The target is the copper chaperone CopZ from Mycoplasmatota: MKKAEYDVIGMHCVSCSMGINNILKKTKGVSEVNVELGSSKVFITYDENAVNDKLIVDQVARLGYKAVKSKEL

The starting binder is a 118-residue nanobody: EVQLVESGGGLVQPGGSLRLSCAASGYSISNFLMGWYRQAPGKGREFVAAIFVRGYILYADSVKGRFTISRDNSKNTVYLQMNSLRAEDTAVYYCAAHDPRRPSKEYWGQGTQVTVSS

Modelled complex:
């Protein structure tokens, strides 16, 4: 399991953050999602054999937002 | 500018149904995250349902399976079909629009009262 932090550009509302949480939690290989609306950040715990950065970015883009990895944790 | 007008609220018995409408003007709703929120007396505003620009739909757990959000872009209108209503659904329901390209821009309607009581 790896942990990573992403900045989510465009995430400025409660329903925005809930959408990010929901779509990422439904992604196979993602075990934990913590969304910080005030900082526009999301923290994820995932199976590195099933999930990569591109998959995360692509899931967030399905909602109309842009995820940019800020650090590996 | 963008204006949102909710309608369709009213008094209904438990187990009943209502359909809320949110008519938008000033912009096309197809470019916005459209959502429904509600506020019961003495409580904060809580999320109910949203439909994202690309069509992803999200519901609060408390309403999942009972409420359905939809949009009709030709009428520039978002709907909330509320079935199996309960007393705890009693609240003022607000429509909201969020422009994902302008994160500081959000728009709210005046609200429509939904009262569920016997």
């Amino acid at each position: 399991m790896k942990k990573a932090e992403y900045d989510v550009i465009g995430m400025h509302c409660v329903s925005c953050s809930m959408g990010i949480n929901n779509i990422l939690k439904k992604t196979k290989g993602v075990s934990e999602v913590n969304v910080e609306l005030g900082s526009s950040k999301v923290f994820i715990t995932y199976d590195e054999n099933a999930v990569n950065d591109k998959l995360i970015v692509d899931q967030v883009a399905r909602l109309g937002y842009k995820a940019v990895k800020s650090k590996e944790l | 500018e963008v204006q949102l007008v909710e309608s369709g609220g009213g008094l209904v018995q438990p187990g009943g149904s209502l359909r809320l409408s949110c008519a938008a003007s000033g912009y096309s709703i197809s470019n916005f995250l459209m959502g429904w929120y509600r506020q019961a007396p003495g409580k904060g505003r809580e999320f109910v349902a949203a439909i994202f620009v690309r069509g992803y739909i999200l519901y609060a757990d408390s309403v999942k399976g009972r409420f359905t959000i939809s949009r009709d872009n030709s009428k520039n209108t978002v709907y909330l079909q509320m079935n199996s209503l309960r007393a705890e659904d009693t609240a003022v329901y607000y429509c909201a629009a969020h422009d994902p390209r302008r994160p500081s821009k959000e728009y709210w309607g005046q609200g429509t009262q939904v009262t569920v009581s016997s």

The site spans the target's loop residues Gly10, His12 and Cys13, the helix from Val14 to Ile23, and a second helix ending at Leu63, followed by Gly64 and Tyr65. The binder meets it with all three CDR loops and the framework residues Tyr37 and Phe47. Numbering is sequential along each chain.

Every structure here is modeled and every verdict on binding is computed from the model, with nothing measured. Each mutant is compared with the baseline, the best design so far.

## Mutant 1

If only gains are worth keeping, does a mutant with phenylalanine in place of Arg54, isoleucine in place of Tyr56 and glycine in place of Pro103 qualify? It does: predicted binding rises, and all three enter the baseline.

In CDR2, Phe54 rests on the target's Gly64, which arginine only grazed. Ile56 gives up the target's Asn22 and Ile23, keeps Leu63 and adds Arg62. Gly103 loosens its contact with the target's His12, while the binder's Ser104 moves in. Better nonpolar packing may help, but no single mutation can be credited.

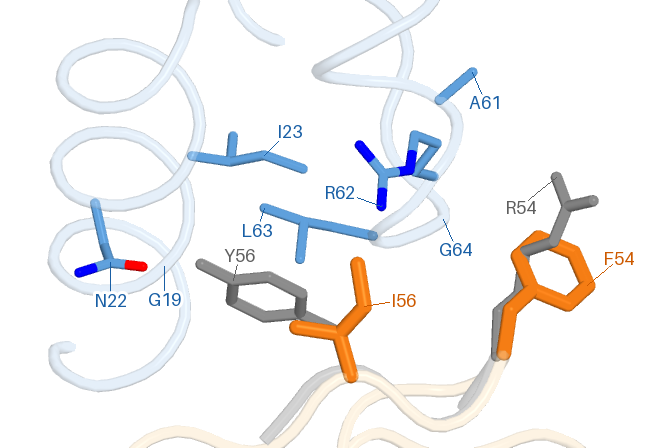
Isoleucine in place of Tyr56 and phenylalanine in place of Arg54 near target Arg62, Leu63 and Gly64, with old side chains gray, new ones orange and target residues blue. Here and below, any dashes link polar atoms that lie close in one sampled model; the description keeps to bonds found in a majority of the models.

## Mutant 2

Do alanine in place of Phe52 and phenylalanine in place of Leu58 make the binder stickier? No, it is predicted to be far less sticky.

The model finds no reliable pose. Phe52 had bridged the target's Ser15, Cys16, Gly19, Leu63 and Tyr65, a span alanine cannot cover. A ring at 58 may also crowd the target's Met18 and Asn22.

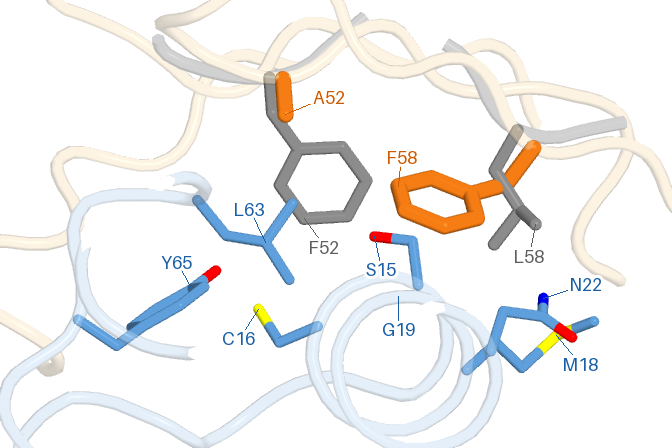
Alanine in place of Phe52 and phenylalanine in place of Leu58, by target Met18, Gly19 and Leu63.

## Mutant 3

What does methionine in place of His98 do to the strength of the complex? It weakens it, by prediction.

This CDR3 histidine touches the target's Cys13 and Cys16 and hydrogen-bonds to Tyr65. Methionine keeps only Cys13, and the binder's Phe52 and Ser104 also lose contact with target Ser15 and His12, respectively. In this baseline, the missing hydrogen bond probably matters.

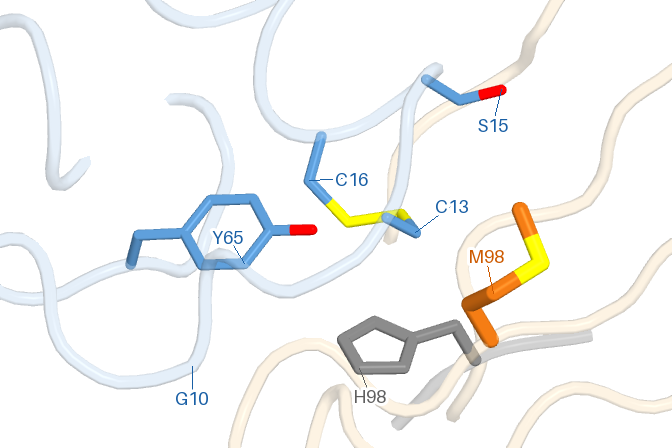
Methionine in place of His98, by target Cys13, Cys16 and Tyr65.

## Mutant 4

Could asparagine in place of Leu33, glycine in place of Phe54 and aspartate in place of His98 weaken the interaction? Yes, the model expects so.

Docking becomes uncertain. Leu33, in CDR1, had covered the target's Ser15 and Cys16, and Phe54 its Gly64. Losing that cover may hurt, as may burying a charge beside the target's cysteines.

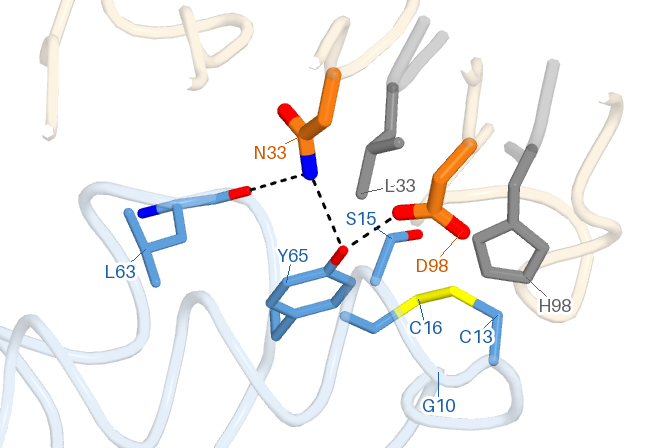
Aspartate in place of His98 and asparagine in place of Leu33, near target Cys13, Ser15 and Cys16.

## Mutant 5

Do tyrosine in place of Leu33 and leucine in place of Gly103 earn their keep? They don't; predicted binding falls sharply.

No trustworthy pose emerges. Both mutations add bulk, one against the target's Ser15 and Cys16 and one near Gly10 and His12, so crowding is plausible.

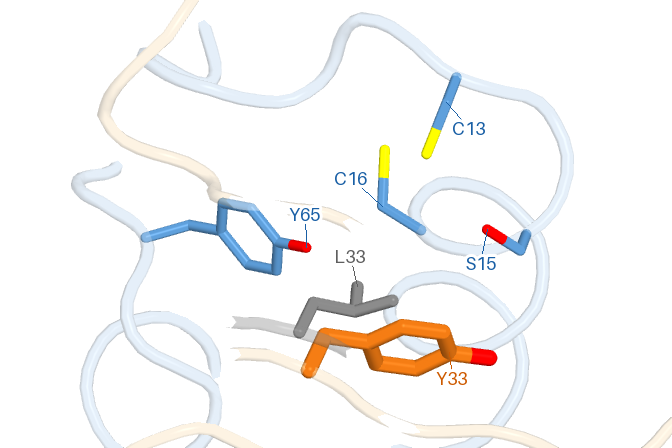
Tyrosine in place of Leu33, by target Ser15 and Cys16.

## Mutant 6

Is the binder stickier with valine in place of Leu58? No, it is modeled as less sticky.

Leucine reaches both Met18 and Asn22 on the target helix. Valine, one carbon shorter, reaches only Met18, which suggests that length counts here.

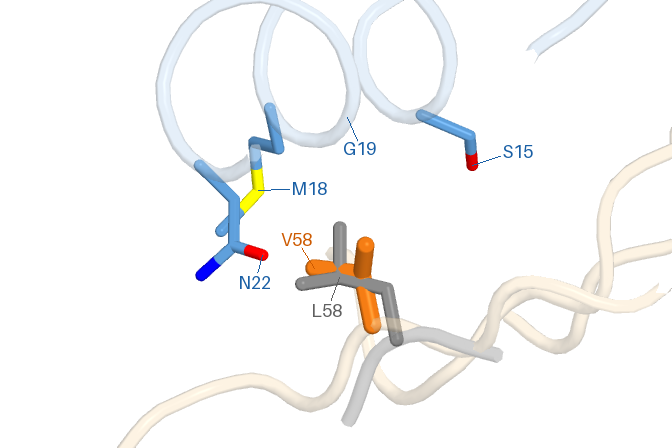
Valine in place of Leu58, by target Met18 and Asn22.

## Mutant 7

How does tyrosine in place of Phe52 affect the complex? Its predicted strength hardly changes, and the baseline stands.

The ring keeps its contacts except with the target's Cys16, and the new hydroxyl hydrogen-bonds to the target backbone at Ser15 and Gly19. Those bonds may only repay the cost of taking a hydroxyl out of water.

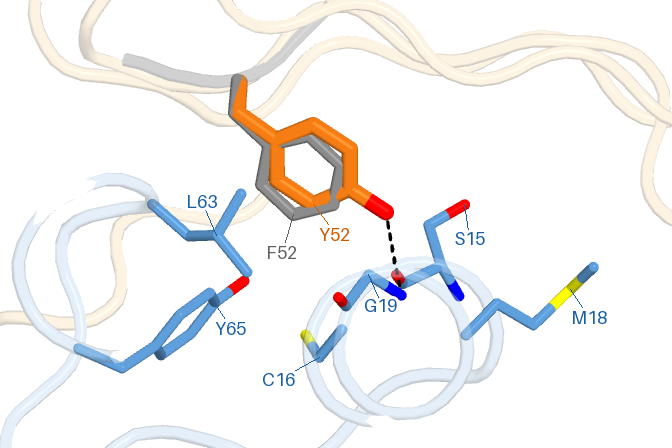
Tyrosine in place of Phe52, among target Ser15, Gly19, Leu63 and Tyr65.

## Mutant 8

Could isoleucine in place of Leu33 and leucine in place of His98 loosen the interaction? Yes, the predicted loss is large.

The binder's position becomes uncertain. Leucine cannot make histidine's hydrogen bond to the target's Tyr65, and isoleucine may fit differently against Ser15 and Cys16. Either could be responsible.

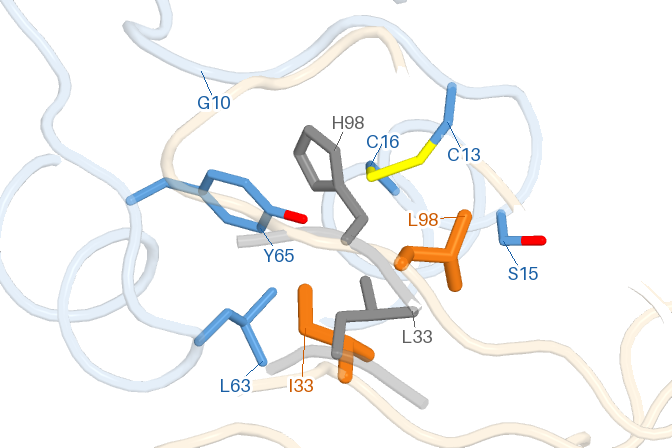
Leucine in place of His98 and isoleucine in place of Leu33, near target Cys16 and Tyr65.

## Mutant 9

Are threonine in place of Ile56, methionine in place of Leu58 and glutamine in place of Pro100 worth keeping? They aren't; computed binding goes down.

Thr56 loses the target's Arg62, and Met58 trades Asn22 for Gly19. Gln100 loses the target's Gly64 but hydrogen-bonds to the Leu63 backbone. The binder's Phe52 and His98 also lose packing, and one new bond apparently cannot compensate.

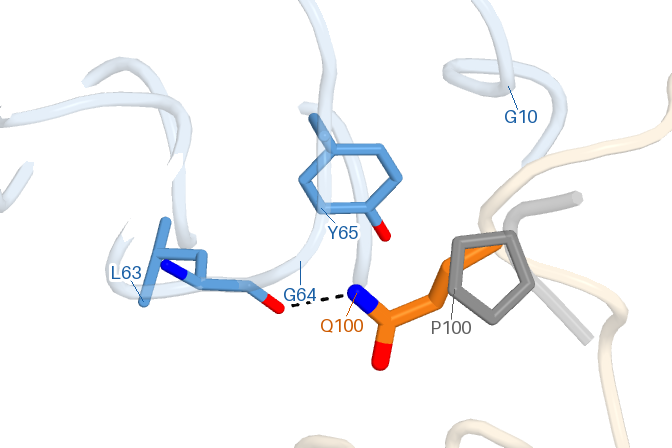
Glutamine in place of Pro100, by target Leu63, Gly64 and Tyr65.

## Mutant 10

Do valine in place of Ile29, asparagine in place of Leu33 and proline in place of Gly103 add stickiness? No, the prediction is a less sticky binder.

Position 29 makes no lasting contact either way. Asn33 hydrogen-bonds to the target's Tyr65 and Leu63 backbone, and Pro103 meets Gly10 and His12. But the pose shifts, likely at a cost: the binder's Tyr37 loses its hydrogen bond to target Ser15, and its Lys64 nears the like-charged target Lys26.

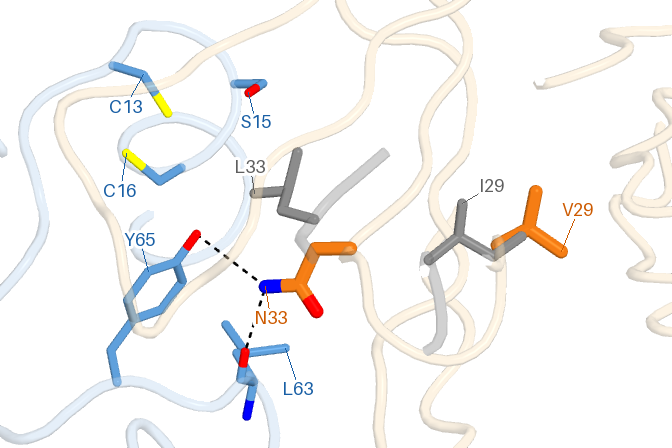
Asparagine in place of Leu33 and valine in place of Ile29, with target Leu63 and Tyr65.

## Mutant 11

What does asparagine in place of Val53 do to the complex? It is expected to weaken it.

Valine only brushes the target's Leu63, yet the mutant has no dependable pose. Contacts don't explain this; perhaps asparagine disturbs the shape of CDR2.

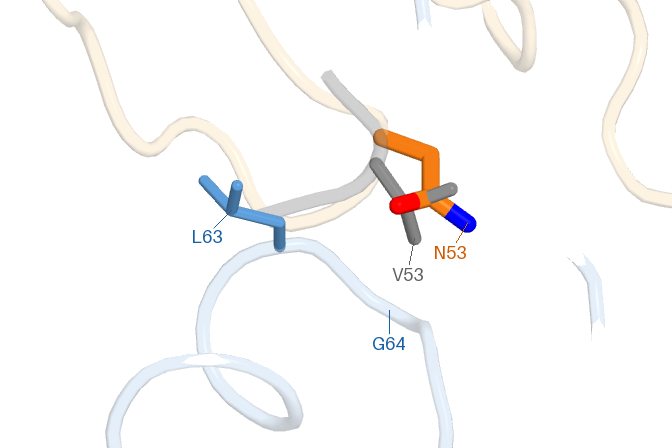
Asparagine in place of Val53, near target Leu63 and Gly64.

## Mutant 12

Could threonine in place of Leu33 weaken the interaction? Unlikely; the model says it strengthens it, and Thr33 joins the baseline.

Packing on the target's Ser15 and Cys16 gives way to a hydrogen bond with Tyr65. Asn33 also reached that tyrosine, but in a triple mutant whose pose moved. The compact threonine seems to supply the bond without such disruption.

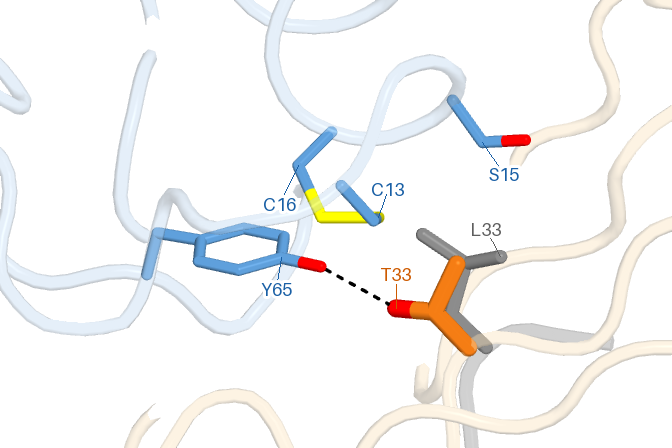
Threonine in place of Leu33, by target Ser15, Cys16 and Tyr65.

## Mutant 13

Does methionine in place of Ser104 qualify as a gain? It doesn't; predicted binding is flat, so serine stays.

Both side chains lie against the target's His12, and the extra length finds no new partner.

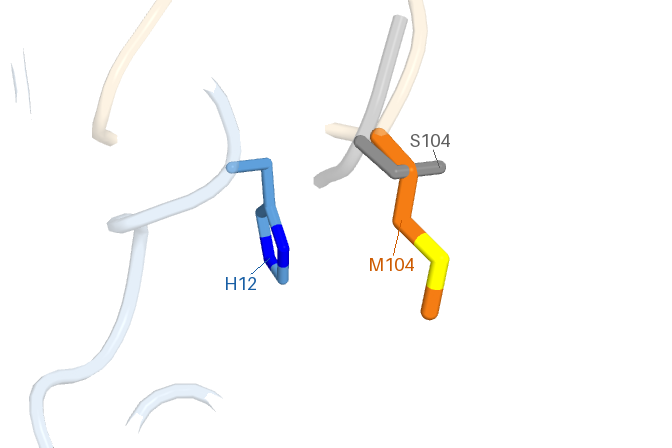
Methionine in place of Ser104, by target His12.

## Mutant 14

Do glycine in place of Phe54, tyrosine in place of Ile56 and glycine in place of Ser104 make a stickier binder? No, it is computed to be less sticky.

Tyr56 adds the target's Ile23, but the glycines give up Gly64 and most contact with His12. The pose shifts, breaking the hydrogen bonds from binder Thr33 to target Tyr65 and from binder Tyr37 to the target's Ser15 backbone. These losses probably outweigh the new packing.

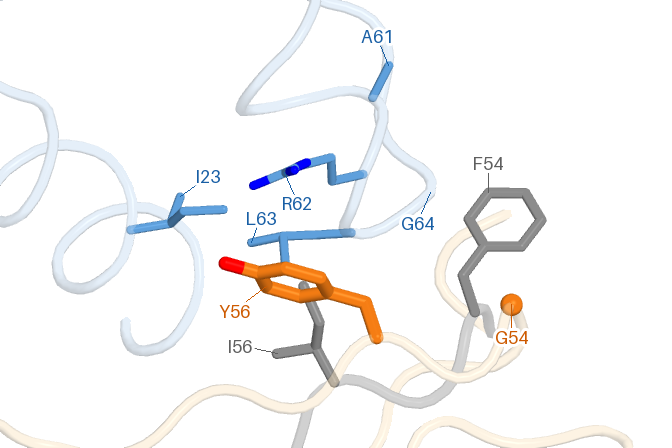
Tyrosine in place of Ile56 and glycine in place of Phe54, by target Ile23, Leu63 and Gly64.

## Mutant 15

What do proline in place of Val53, phenylalanine in place of Ile56 and proline in place of Gly103 do to the complex? Nothing notable is predicted, and the baseline holds.

Pro53 only skims the target's Leu63, Phe56 keeps Leu63 but loses Arg62, and Pro103 settles on His12. Small gains and losses may cancel.

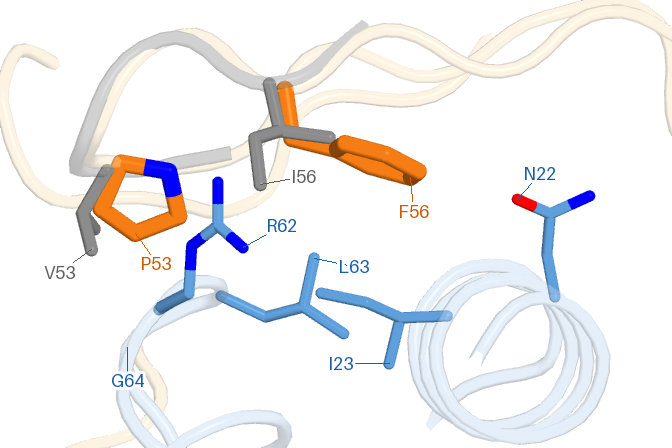
Phenylalanine in place of Ile56 and proline in place of Val53, near target Arg62 and Leu63.

## Mutant 16

Could tyrosine in place of Phe52 and alanine in place of His98 weaken the interaction? Unlikely; it is predicted to be much stronger, and both are carried forward.

Tyr52 again hydrogen-bonds to the target backbone at Ser15 and Gly19. His98, in this baseline, bonds to the target's Gly10 backbone instead of Tyr65 and touches His12, Cys13 and Cys16; alanine touches only Cys13. Lost contacts don't explain a gain. Since Tyr52 alone was neutral beside Leu33, removing histidine may relieve strain, or the tyrosine may benefit from its new neighbors.

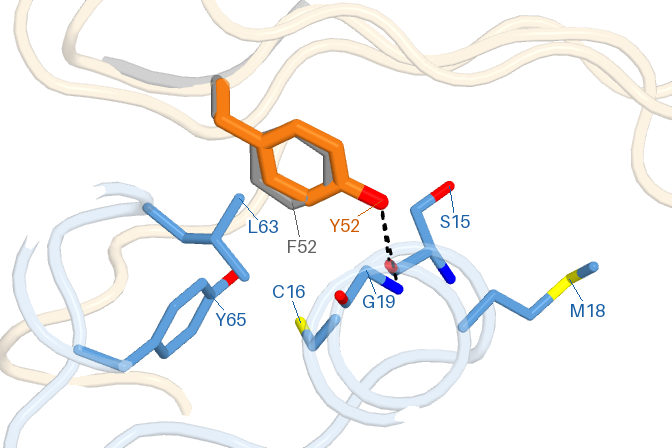
Tyrosine in place of Phe52, among target Ser15, Gly19 and Tyr65.

## Mutant 17

Is methionine in place of Thr33 worth keeping? It isn't; predicted binding drops steeply.

Methionine touches the target's Ser15 but forfeits the hydrogen bond to Tyr65, and the binder's Ala98 loses target Cys13. This supports a small hydrogen-bonding residue at 33.

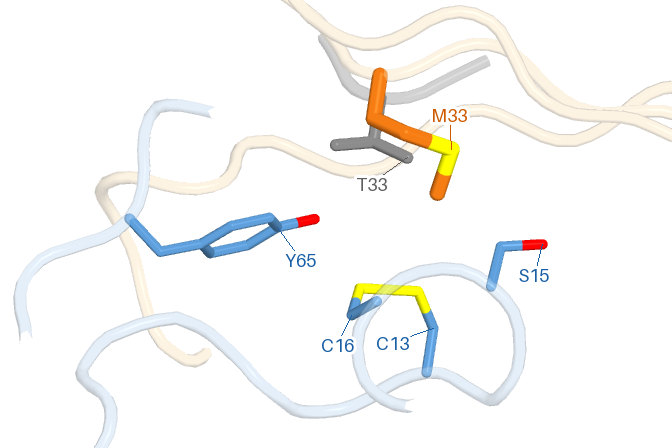
Methionine in place of Thr33, by target Cys13, Ser15 and Tyr65.

## Mutant 18

Do valine in place of Ile29, isoleucine in place of Val53 and methionine in place of Ala98 make the binder stickier? Yes, by prediction, and all three enter the baseline.

Val29 stays off the interface, Ile53 reaches the target's Gly64, and Met98 spreads over His12, Cys13 and Cys16. Methionine fared worse earlier, but there it displaced a bond to the target's Tyr65 that Thr33 now provides. That may explain the difference, though these mutations are not tested separately.

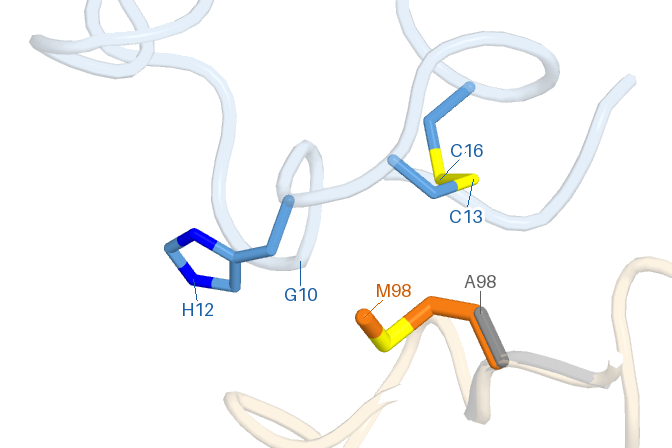
Methionine in place of Ala98, by target His12, Cys13 and Cys16.

## Mutant 19

What do glycine in place of Ala50, valine in place of Phe54 and asparagine in place of Leu58 do to the complex? They weaken it greatly in the model.

No convincing pose remains. Ala50 barely met the target's Ser15, but Phe54 covered Gly64, and Leu58 covered Met18 and Asn22. Smaller or more polar replacements probably undo that packing.

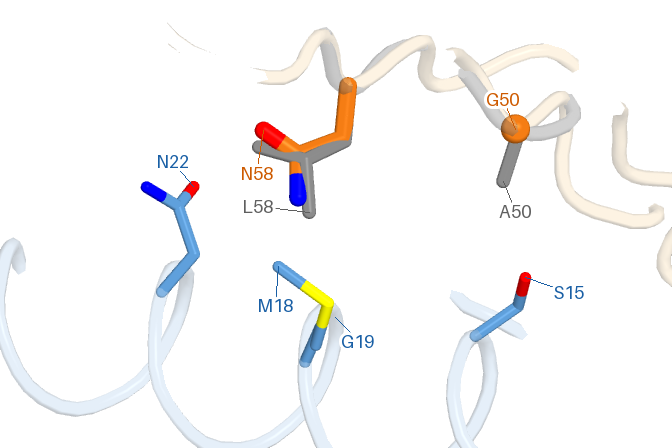
Asparagine in place of Leu58 and glycine in place of Ala50, laid onto the earlier pose near target Ser15, Met18 and Asn22.

## What CopZ wants from a binder

The best design is mutant 18, predicted to bind far better than the start, with a confidently modeled interface: EVQLVESGGGLVQPGGSLRLSCAASGYSVSNFTMGWYRQAPGKGREFVAAIYIFGIILYADSVKGRFTISRDNSKNTVYLQMNSLRAEDTAVYYCAAMDPRRGSKEYWGQGTQVTVSS

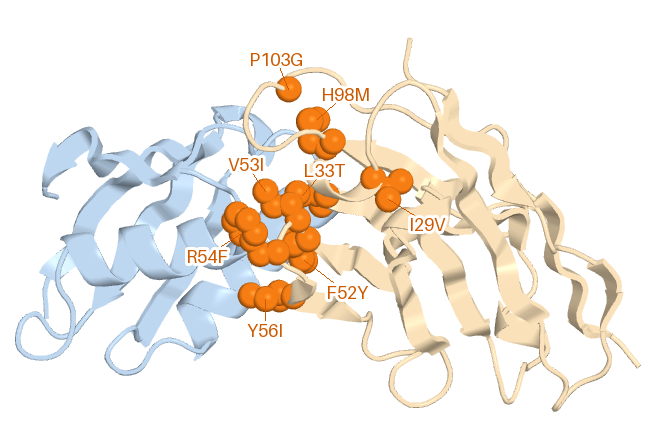
The final complex, with the target pale blue, the binder pale orange and side chains that differ from the start as orange spheres.

The predictions favor an aromatic residue at binder position 52, with tyrosine spanning both target helices and bonding to the backbone. They favor threonine at 33, bonded to the target's Tyr65, and leucine at 58, long enough to reach Met18 and Asn22. With Thr33 and Tyr52 present, alanine or methionine at 98 suits the target's cysteine patch.

Around this core, the binder's nonpolar Ile53, Phe54, Ile56 and Pro100 cover the target from Arg62 to Tyr65, while framework Tyr37 and Phe47 hold Ser15 and its neighbors. Positions 103 and 104 seem more tolerant.

The predictions argue against methionine at 33, asparagine at 53 and valine at 58. Shrinking 52 or 54 also looks risky, though it is only tried alongside other mutations. New hydrogen bonds do not guarantee a predicted gain, especially when the pose moves or packing is lost.